# A nanobody against a TIGR03792 family protein

The starting design is a nanobody that lays its CDR3 across the helices and strands of a TIGR03792 family protein from Actinomycetota, with framework residues, CDR1 and CDR2 touching alongside. All structures here are modelled, so every effect on binding is a prediction rather than a measurement.

Target sequence: MPINVLSSAMDVPDGWVNTKQLYPMDPPLAVEHLVYEVRASVFDHWRATEFEMWTKGEADRFPGFVGKETWVKDLGEWRQVSIVIYWRTLDDWLGIDPAWLDAQEARFAEIVGADNVRLVSAGHDDGHHWFKISEYR

Starting nanobody: QVQLVETGGGLVQPGGSLKLSCAASGSVDEIDYVGWYRQAPGKQRELVATMDSGGKKNSEDSVKGRFTISRDNAKNTVYLQMNSLKPEDTAVYYCNAEIIKLYATFYWGQGTQVTVSS

Backbone model:
């Protein structure tokens, strides 16, 4: 194949420059990845409750909580939600107090309705943990 | 809620063998994964081996062929057979159980010391 002749001057708008940077994660961040289905009729309620109870709850309680991303796909009656949580270390995630988690899950299910949310998959279902090694943005 | 108690640790010479046991009680029917982790002084806890409810096993590359996770469902006990032990295997070994509902909840034993030294 010939070398690409698509120079920056030919294929980009005038004045465009790439300002993105590589942000390596060293050490890598441990990743908690959970995929849910949420009934579309309660999605706004679910979203608000999830933020207050889980996202804020984790951020306020756990110094190892680095961040969370939430992605959504509309499937009609259901919305598929991918939650990606970044932990400073694997131990910061794996060491979370089970009593706190059980209480949070029980209360969350009462508030949003247990039949309105279901877990589809976890990123460590195959017995291996994900680690985030970089971003480019 | 799950309670886990490890036994079987000790001092062993290089090349030797040990079998760790982990007795589980409580909500044992809800367990989705069992596993063994280890932590050497000054290091983070690392995964050694896991097994799902269907018996599918995974293990860390450094222990493949040497360590085998197994369980006895009648006794609610998980085992780690450790063969061809090396000084690098010296660590506190922790039994783990995981229950996944909406979030993953991890239960840990107290740990058992394994020391491999001549």
């Amino acid at each position: 194949m010939p070398i690409n002749v698509l120079s920056s001057a030919m294929d980009v708008p005038d004045g465009w420059v790439n300002t993105k940077q590589l942000y390596p994660m060293d050490p890598p961040l441990a990743v908690e990845h959970l995929v849910y289905e949420v009934r579309a009729s309660v999605f706004d309620h679910w979203r608000a409750t999830e933020f207050e109870m889980w996202t804020k709850g984790e951020a306020d309680r756990f110094p190892g909580f680095v961040g969370k991303e939430t992605w959504v796909k509309d499937l009609g009656e259901w919305r598929q939600v991918s939650i990606v949580i970044y932990w400073r270390t694997l131990d910061d995630w794996l060491g979370i107090d089970p009593a706190w988690l059980d209480a949070q899950e029980a209360r969350f299910a009462e508030i949003v309705g247990a039949d309105n949310v279901r877990l589809v998959s976890a990123g460590h279902d195959d017995g291996h943990h994900w680690f985030k090694i970089s971003e480019y943005r | 809620q799950v309670q886990l108690v490890e036994t079987g640790g000790g001092l062993v010479q290089p090349g030797g063998s040990l079998k760790l046991s982990c007795a589980a009680s409580g909500s044992v029917d809800e367990i989705d994964y069992v596993g063994w982790y280890r932590q050497a002084p000054g290091k983070q806890r690392e995964l050694v081996a896991t097994m799902d409810s269907g018996g599918k096993k995974n293990s860390e590359d450094s222990v493949k062929g040497r360590f085998t996770i197994s369980r006895d469902n009648a006794k609610n006990t998980v085992y780690l057979q450790m063969n061809s032990l090396k000084p690098e295997d010296t660590a506190v070994y922790y039994c783990n159980a995981e229950i996944i509902k909406l979030y993953a909840t991890f239960y840990w034993g107290q740990g058992t010391q394994v020391t491999v030294s001549s």

Numbering runs sequentially along each chain, with no antibody scheme, and all edits are in the binder. In CDR3, Leu102 sits among target Tyr36, Glu105, Phe108 and Val117, while Tyr103 lies against target Leu34, Tyr36 and Trp54. Binder Phe106 and framework Tyr37 and Trp108 gather around target Leu94. Binder Glu98, Tyr33 and Asn58 hydrogen-bond to a target loop, at His124, Asp125 and Asp126 respectively. Each mutant is made from, and compared with, the best design so far, the incumbent.

1. A104P, in CDR3, is predicted to be beneficial. The alanine only grazes target Leu101 and His124, whereas proline rests against target Leu34 and His124. Its ring probably fills space and stiffens the loop, outweighing the loss of binder Leu102's contact with target Tyr36 and binder Tyr107's hydrogen bond to target Asp102. This mutant becomes the incumbent.

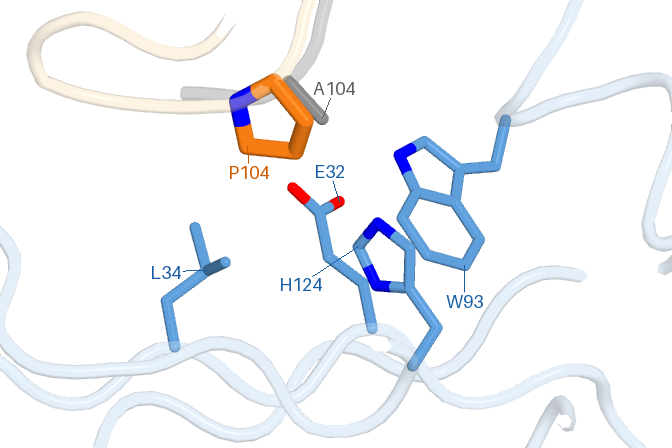
A104P, with the old side chain in gray, the new one in orange, and target Glu32, Leu34, Trp93 and His124 in blue. Each close-up shows one of several predicted models, with close polar atoms joined by dashes; the description keeps to bonds found in a majority of the models.

2. N58G in CDR2 with L102W in CDR3 is predicted to impair binding. Glycine gives up a hydrogen bond to the backbone of target Asp126 and a contact with target Gly127. Tryptophan keeps the backbone bonds to target Tyr36 and Glu105, but trades packing against target Glu105 and Arg118 for Tyr36 and Phe108. Either edit could be responsible, and neither is kept.

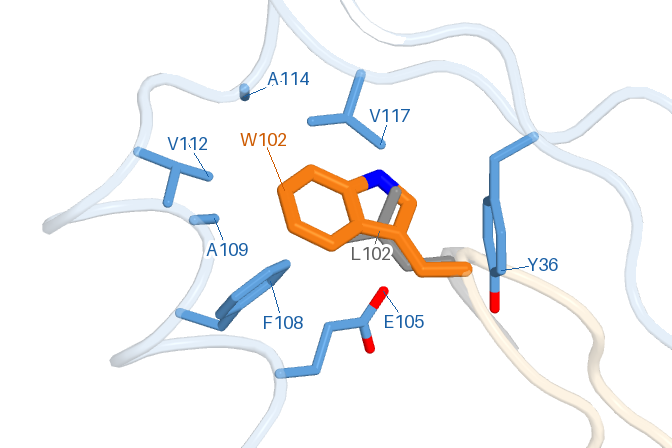
L102W among target Tyr36, Glu105, Phe108 and Val117.

3. E98L with K101N, both in CDR3, comes out far behind in the prediction. In the incumbent, Glu98 hydrogen-bonds to target His124 and Lys101 lies against target Glu105. The mutant cannot be placed reliably on the target, so its contacts are unknown. Leucine cannot make that side-chain bond and asparagine removes a positive charge beside an acidic helix, but their effects cannot be separated.

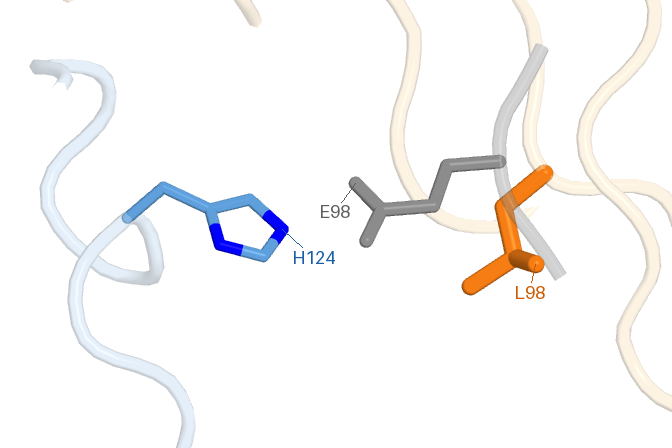
E98L beside target His124, with the mutant superimposed on the incumbent's pose.

4. I99R, in CDR3, is predicted to be neutral. Isoleucine has no lasting contact with the target, while arginine reaches target Asp102 and Glu105 to form salt bridges. Such pairs may only just repay the cost of shedding water and ordering a long side chain. Ile99 stays.

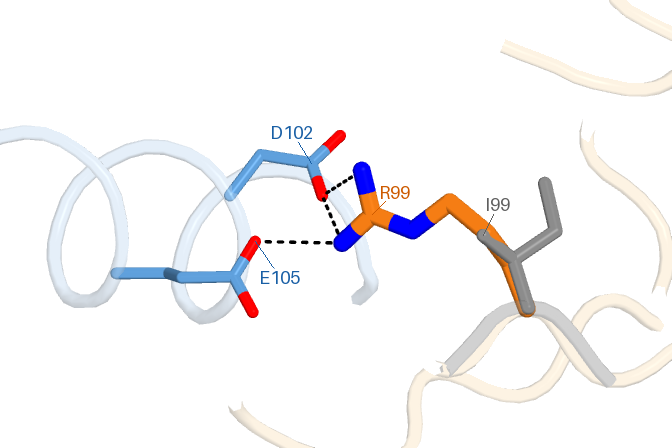
I99R with target Asp102 and Glu105.

5. T105V, in CDR3, comes out level in the prediction. Valine has much the same shape as threonine and leans on the same helical residues, target Pro98 and Leu101. The hydroxyl therefore seems to contribute little, and the incumbent stands.

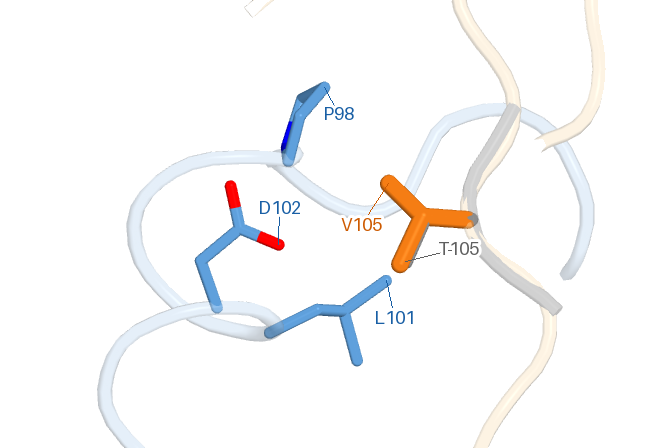
T105V beside target Pro98, Leu101 and Asp102.

6. T105Y is expected to bind about as well as the incumbent. Tyrosine keeps the contacts with target Pro98 and Leu101 and extends along the helix, hydrogen-bonding to Asp102, Glu105 and nearby backbone. Other contacts shift too: binder Lys101 gains a salt bridge to target Asp102, while binder Pro104 leaves target His124. The richer network brings no net gain, so Thr105 stays.

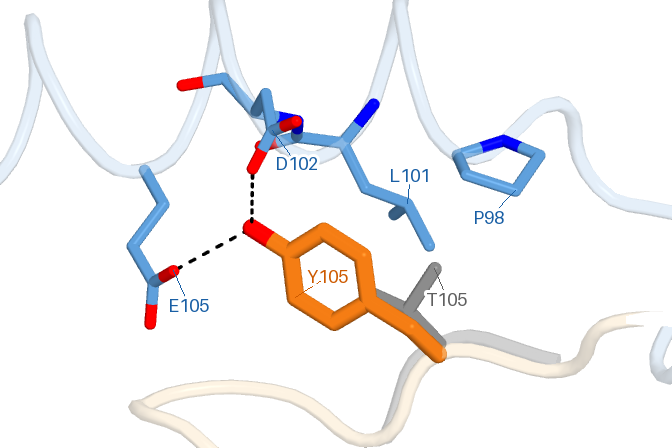
T105Y with target Pro98, Leu101, Asp102 and Glu105.

7. I100L with Y103R, both in CDR3, is predicted to improve binding. Leu100 settles against target Leu119, which isoleucine only brushes in the incumbent. Arg103 retains tyrosine's packing against target Leu34 and Trp54 and adds salt bridges to target Glu32 and Glu58, plus a backbone bond to target Glu105. Arginine seems well matched to this site, with a hydrocarbon stem for the nonpolar wall and a charged tip for the acids. Nearby, binder Lys101 pairs with target Asp102, and binder Leu102 regains target Tyr36 and Phe108. This mutant cannot divide the credit, and both edits join A104P in the incumbent.

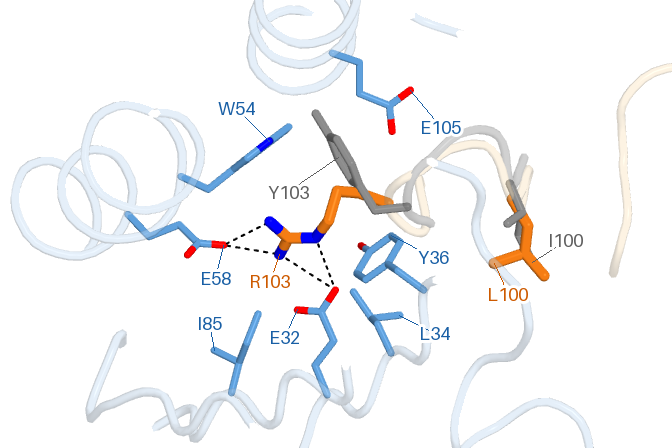
Y103R and I100L, with target Glu32, Leu34, Trp54, Glu58 and Glu105.

8. K101W, in CDR3, is predicted to be deleterious. Tryptophan lies on target Glu105 and Ala109 but cannot keep the salt bridge to target Asp102. Its neighbour, binder Leu102, also loses its packing against target Tyr36, Phe108 and Val117, so the bulky ring may do its harm by unseating the next residue. Lys101 is retained.

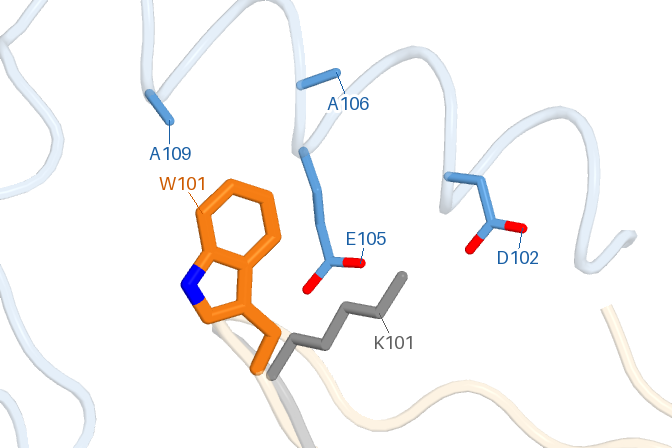
K101W alongside target Asp102, Glu105, Ala106 and Ala109.

9. P104N is expected to give a much weaker binder. Proline in the incumbent nestles against target Leu34, Trp93 and His124, and the mutant yields no dependable binding arrangement to compare with it. A polar, more flexible residue probably suits this largely nonpolar spot poorly and supports the loop less well. Pro104 stays.

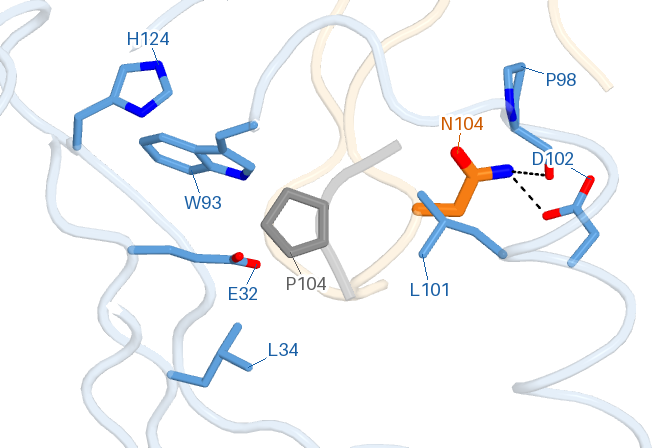
P104N with target Leu34, Trp93, Leu101 and His124.

10. N58F, in CDR2, leaves predicted binding about the same. Phenylalanine forfeits the hydrogen bond to the backbone of target Asp126 but rests on Asp126 and Gly127 of that loop. Packing may be standing in for the polar contact. The edit is not carried forward.

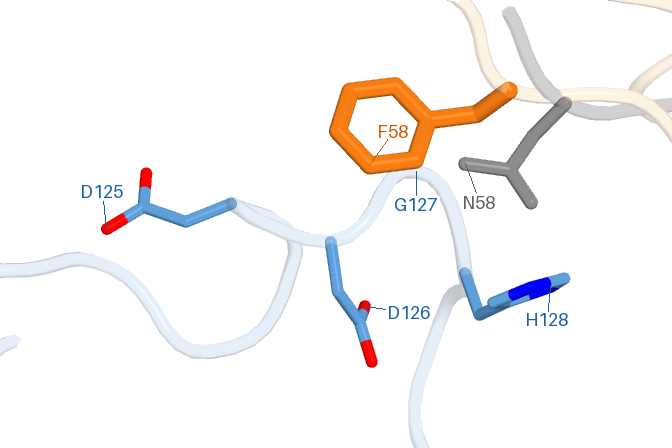
N58F beside target Asp125, Asp126, Gly127 and His128.

11. K57I, in CDR2, is predicted to be neutral. Neither lysine nor isoleucine engages the target consistently, which probably explains why removing the charge matters so little. The incumbent is unchanged.

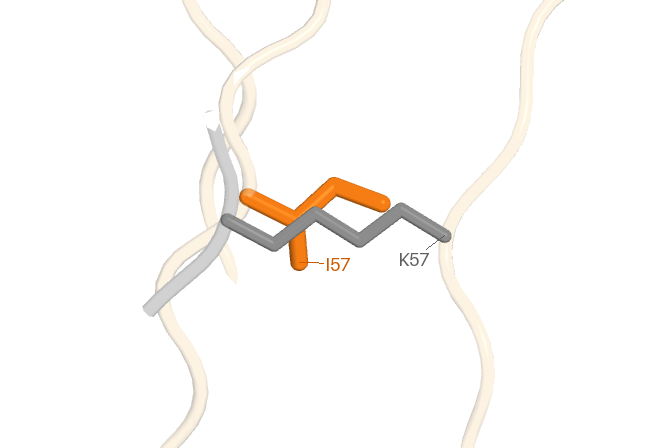
K57I, with no target residue near enough to be drawn.

12. I99R, now on the incumbent carrying Leu100 and Arg103, comes out even in the prediction. Arginine again bridges to target Asp102 and Glu105 from a previously idle position, but binder Lys101 loses its own bridge to target Asp102, and some contacts with the target loop shift. The basic side chains may be competing for one acidic patch. Ile99 remains.

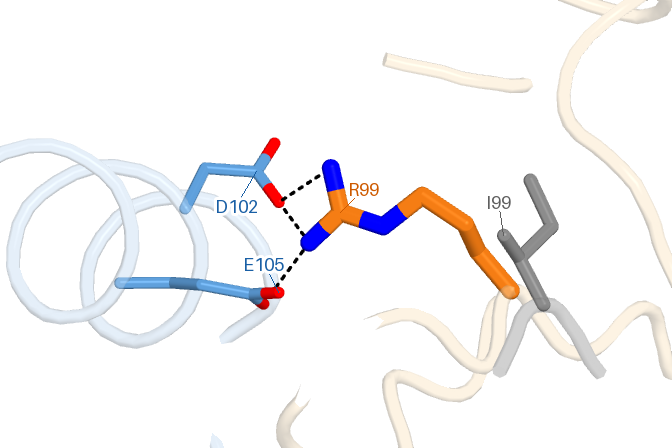
I99R near target Asp102 and Glu105.

13. T105V, on this same incumbent, is predicted to have little effect on binding. Contacts with target Pro98 and Leu101 persist, although binder Arg103 loses its backbone bond to target Glu105. Threonine, valine and tyrosine all cover this patch, which may be all it requires. Thr105 is kept.

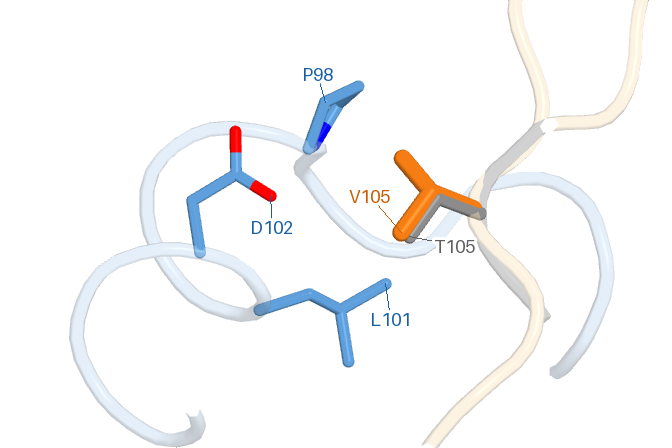
T105V with target Pro98, Leu101 and Asp102.

14. L102V, in CDR3, comes out behind in the prediction. Valine preserves the backbone bonds to target Tyr36 and Glu105 and still touches Tyr36, but no longer reaches target Phe108, Val117 or Arg118. Binder Pro104 also slips off target Trp93, and binder Asn58 off target Gly127. As a lone edit, this suggests that leucine's length matters for filling the hydrophobic site between helix and strand. Leu102 stays.

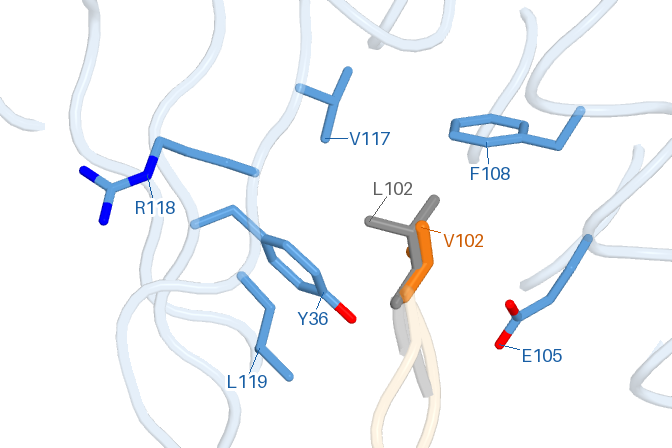
L102V among target Tyr36, Glu105, Phe108, Val117 and Arg118.

15. D32T in CDR1 with N58F in CDR2 is predicted to impair binding. Binder position 32 has no stable target contact before or after, and Phe58 now lies on target His128, away from Asp126 and Gly127. Binder Tyr33 loses its bond to the side chain of target Asp125, binder Lys101 its salt bridge, and binder Leu102 its contact with target Phe108. Since N58F alone is neutral, D32T or the combination is the likely cause, perhaps through a change in loop shape. Both are discarded.

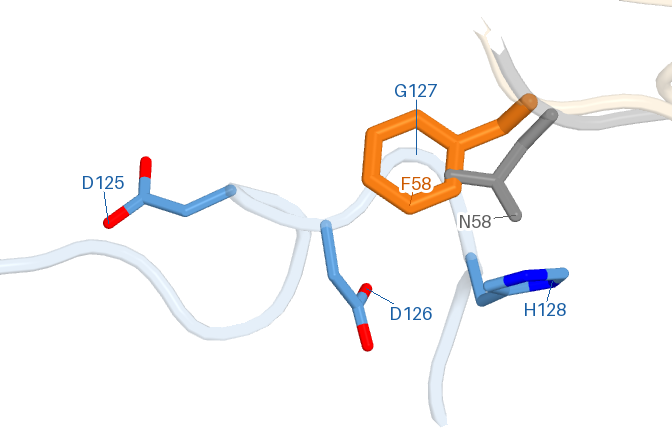
N58F with target Asp125, Asp126, Gly127 and His128.

16. Y33W in CDR1 with R103M in CDR3 is predicted to be strongly deleterious. Tryptophan loses tyrosine's hydrogen bonds and packing at target Asp125 and merely skims target His124. Methionine still lies against target Leu34 and Trp54 but offers no charge to target Glu32 and Glu58. Polar anchors disappear at separate sites, and both losses plausibly contribute. The incumbent holds.

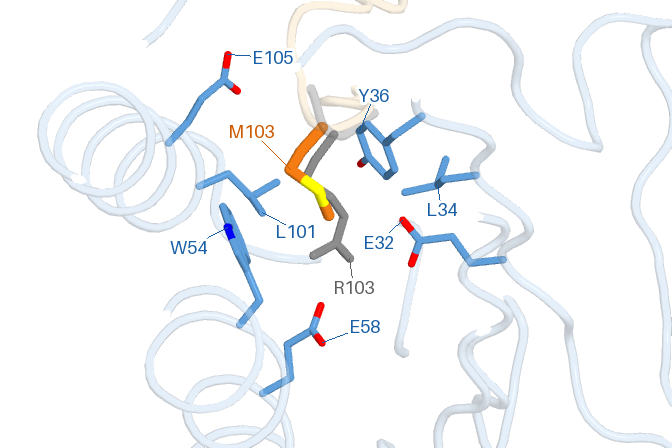
R103M among target Glu32, Leu34, Trp54 and Glu58.

17. L102I with R103M is expected to make a far weaker binder. Isoleucine, branched near the backbone like valine, keeps the backbone bonds but misses target Phe108, Val117 and Arg118. Methionine again lacks the salt bridges to target Glu32 and Glu58, and binder Pro104 parts from target Trp93. The contacts hint that shape matters as well as size at binder position 102, though neither edit is tested alone. Neither is adopted.

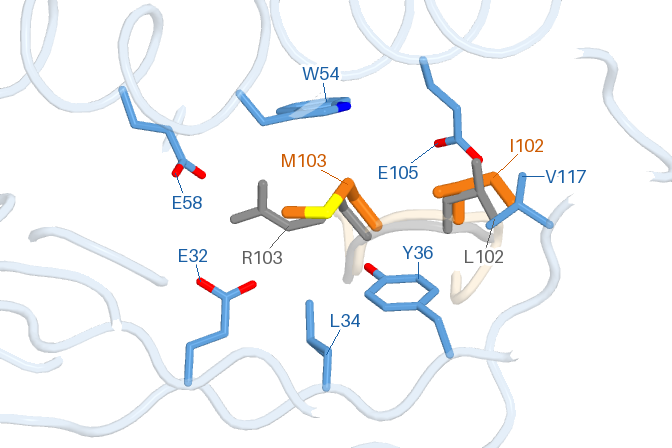
L102I and R103M with target Glu32, Tyr36, Trp54, Glu58 and Val117.

18. R103G is predicted to impair binding. The backbone bond to target Glu105 survives, but the salt bridges and the packing against target Leu34 and Trp54 vanish, and binder Lys101 lets go of target Asp102 and Glu105. This supports a role for the arginine side chain itself. The setback is smaller than in either R103M pair, so the accompanying edits may have added to those losses. Arg103 stays.

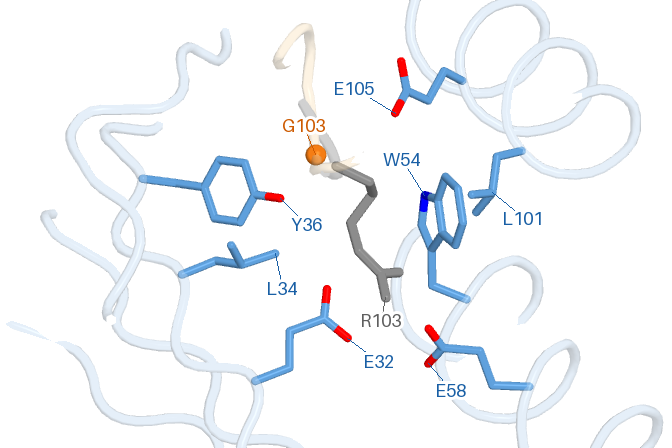
R103G with target Glu32, Leu34, Trp54, Glu58 and Glu105.

The best design overall is mutant 7, carrying I100L, Y103R and A104P. It comes out far ahead of the starting nanobody in the prediction, with moderate confidence in the modelled interface.

Final nanobody: QVQLVETGGGLVQPGGSLKLSCAASGSVDEIDYVGWYRQAPGKQRELVATMDSGGKKNSEDSVKGRFTISRDNAKNTVYLQMNSLKPEDTAVYYCNAEILKLRPTFYWGQGTQVTVSS

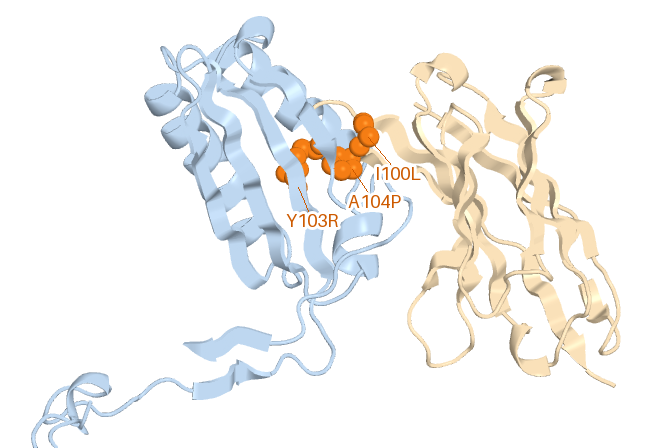
The final complex, with the target pale blue, the binder pale orange, and the side chains changed by I100L, Y103R and A104P as orange spheres.

Against this target, the predictions favor a CDR3 built around Leu102, Arg103 and Pro104. Binder position 102 wants leucine's reach toward target Phe108 and Val117. Position 103 wants a long, positive side chain that passes target Leu34 and Trp54 to meet Glu32 and Glu58, and position 104 a compact, rigid, nonpolar one. Beside them, binder Leu100 covers target Leu119, though its own contribution is not isolated, and Lys101 faces the target's acidic helix.

The predictions also favor keeping binder Tyr33 and Glu98 as hydrogen-bond partners for target Asp125 and His124, although that evidence comes from paired edits. The binder's aromatic cluster around target Leu94 persists in the final design but is never edited. Binder positions 57, 58, 99 and 105 tolerate the single edits tried without gaining from them, even where salt bridges or hydrogen bonds are added. The changes to avoid in the binder are a bulky aromatic at 101, a shorter side chain at 102, removal of the arginine at 103, and a flexible polar residue at 104.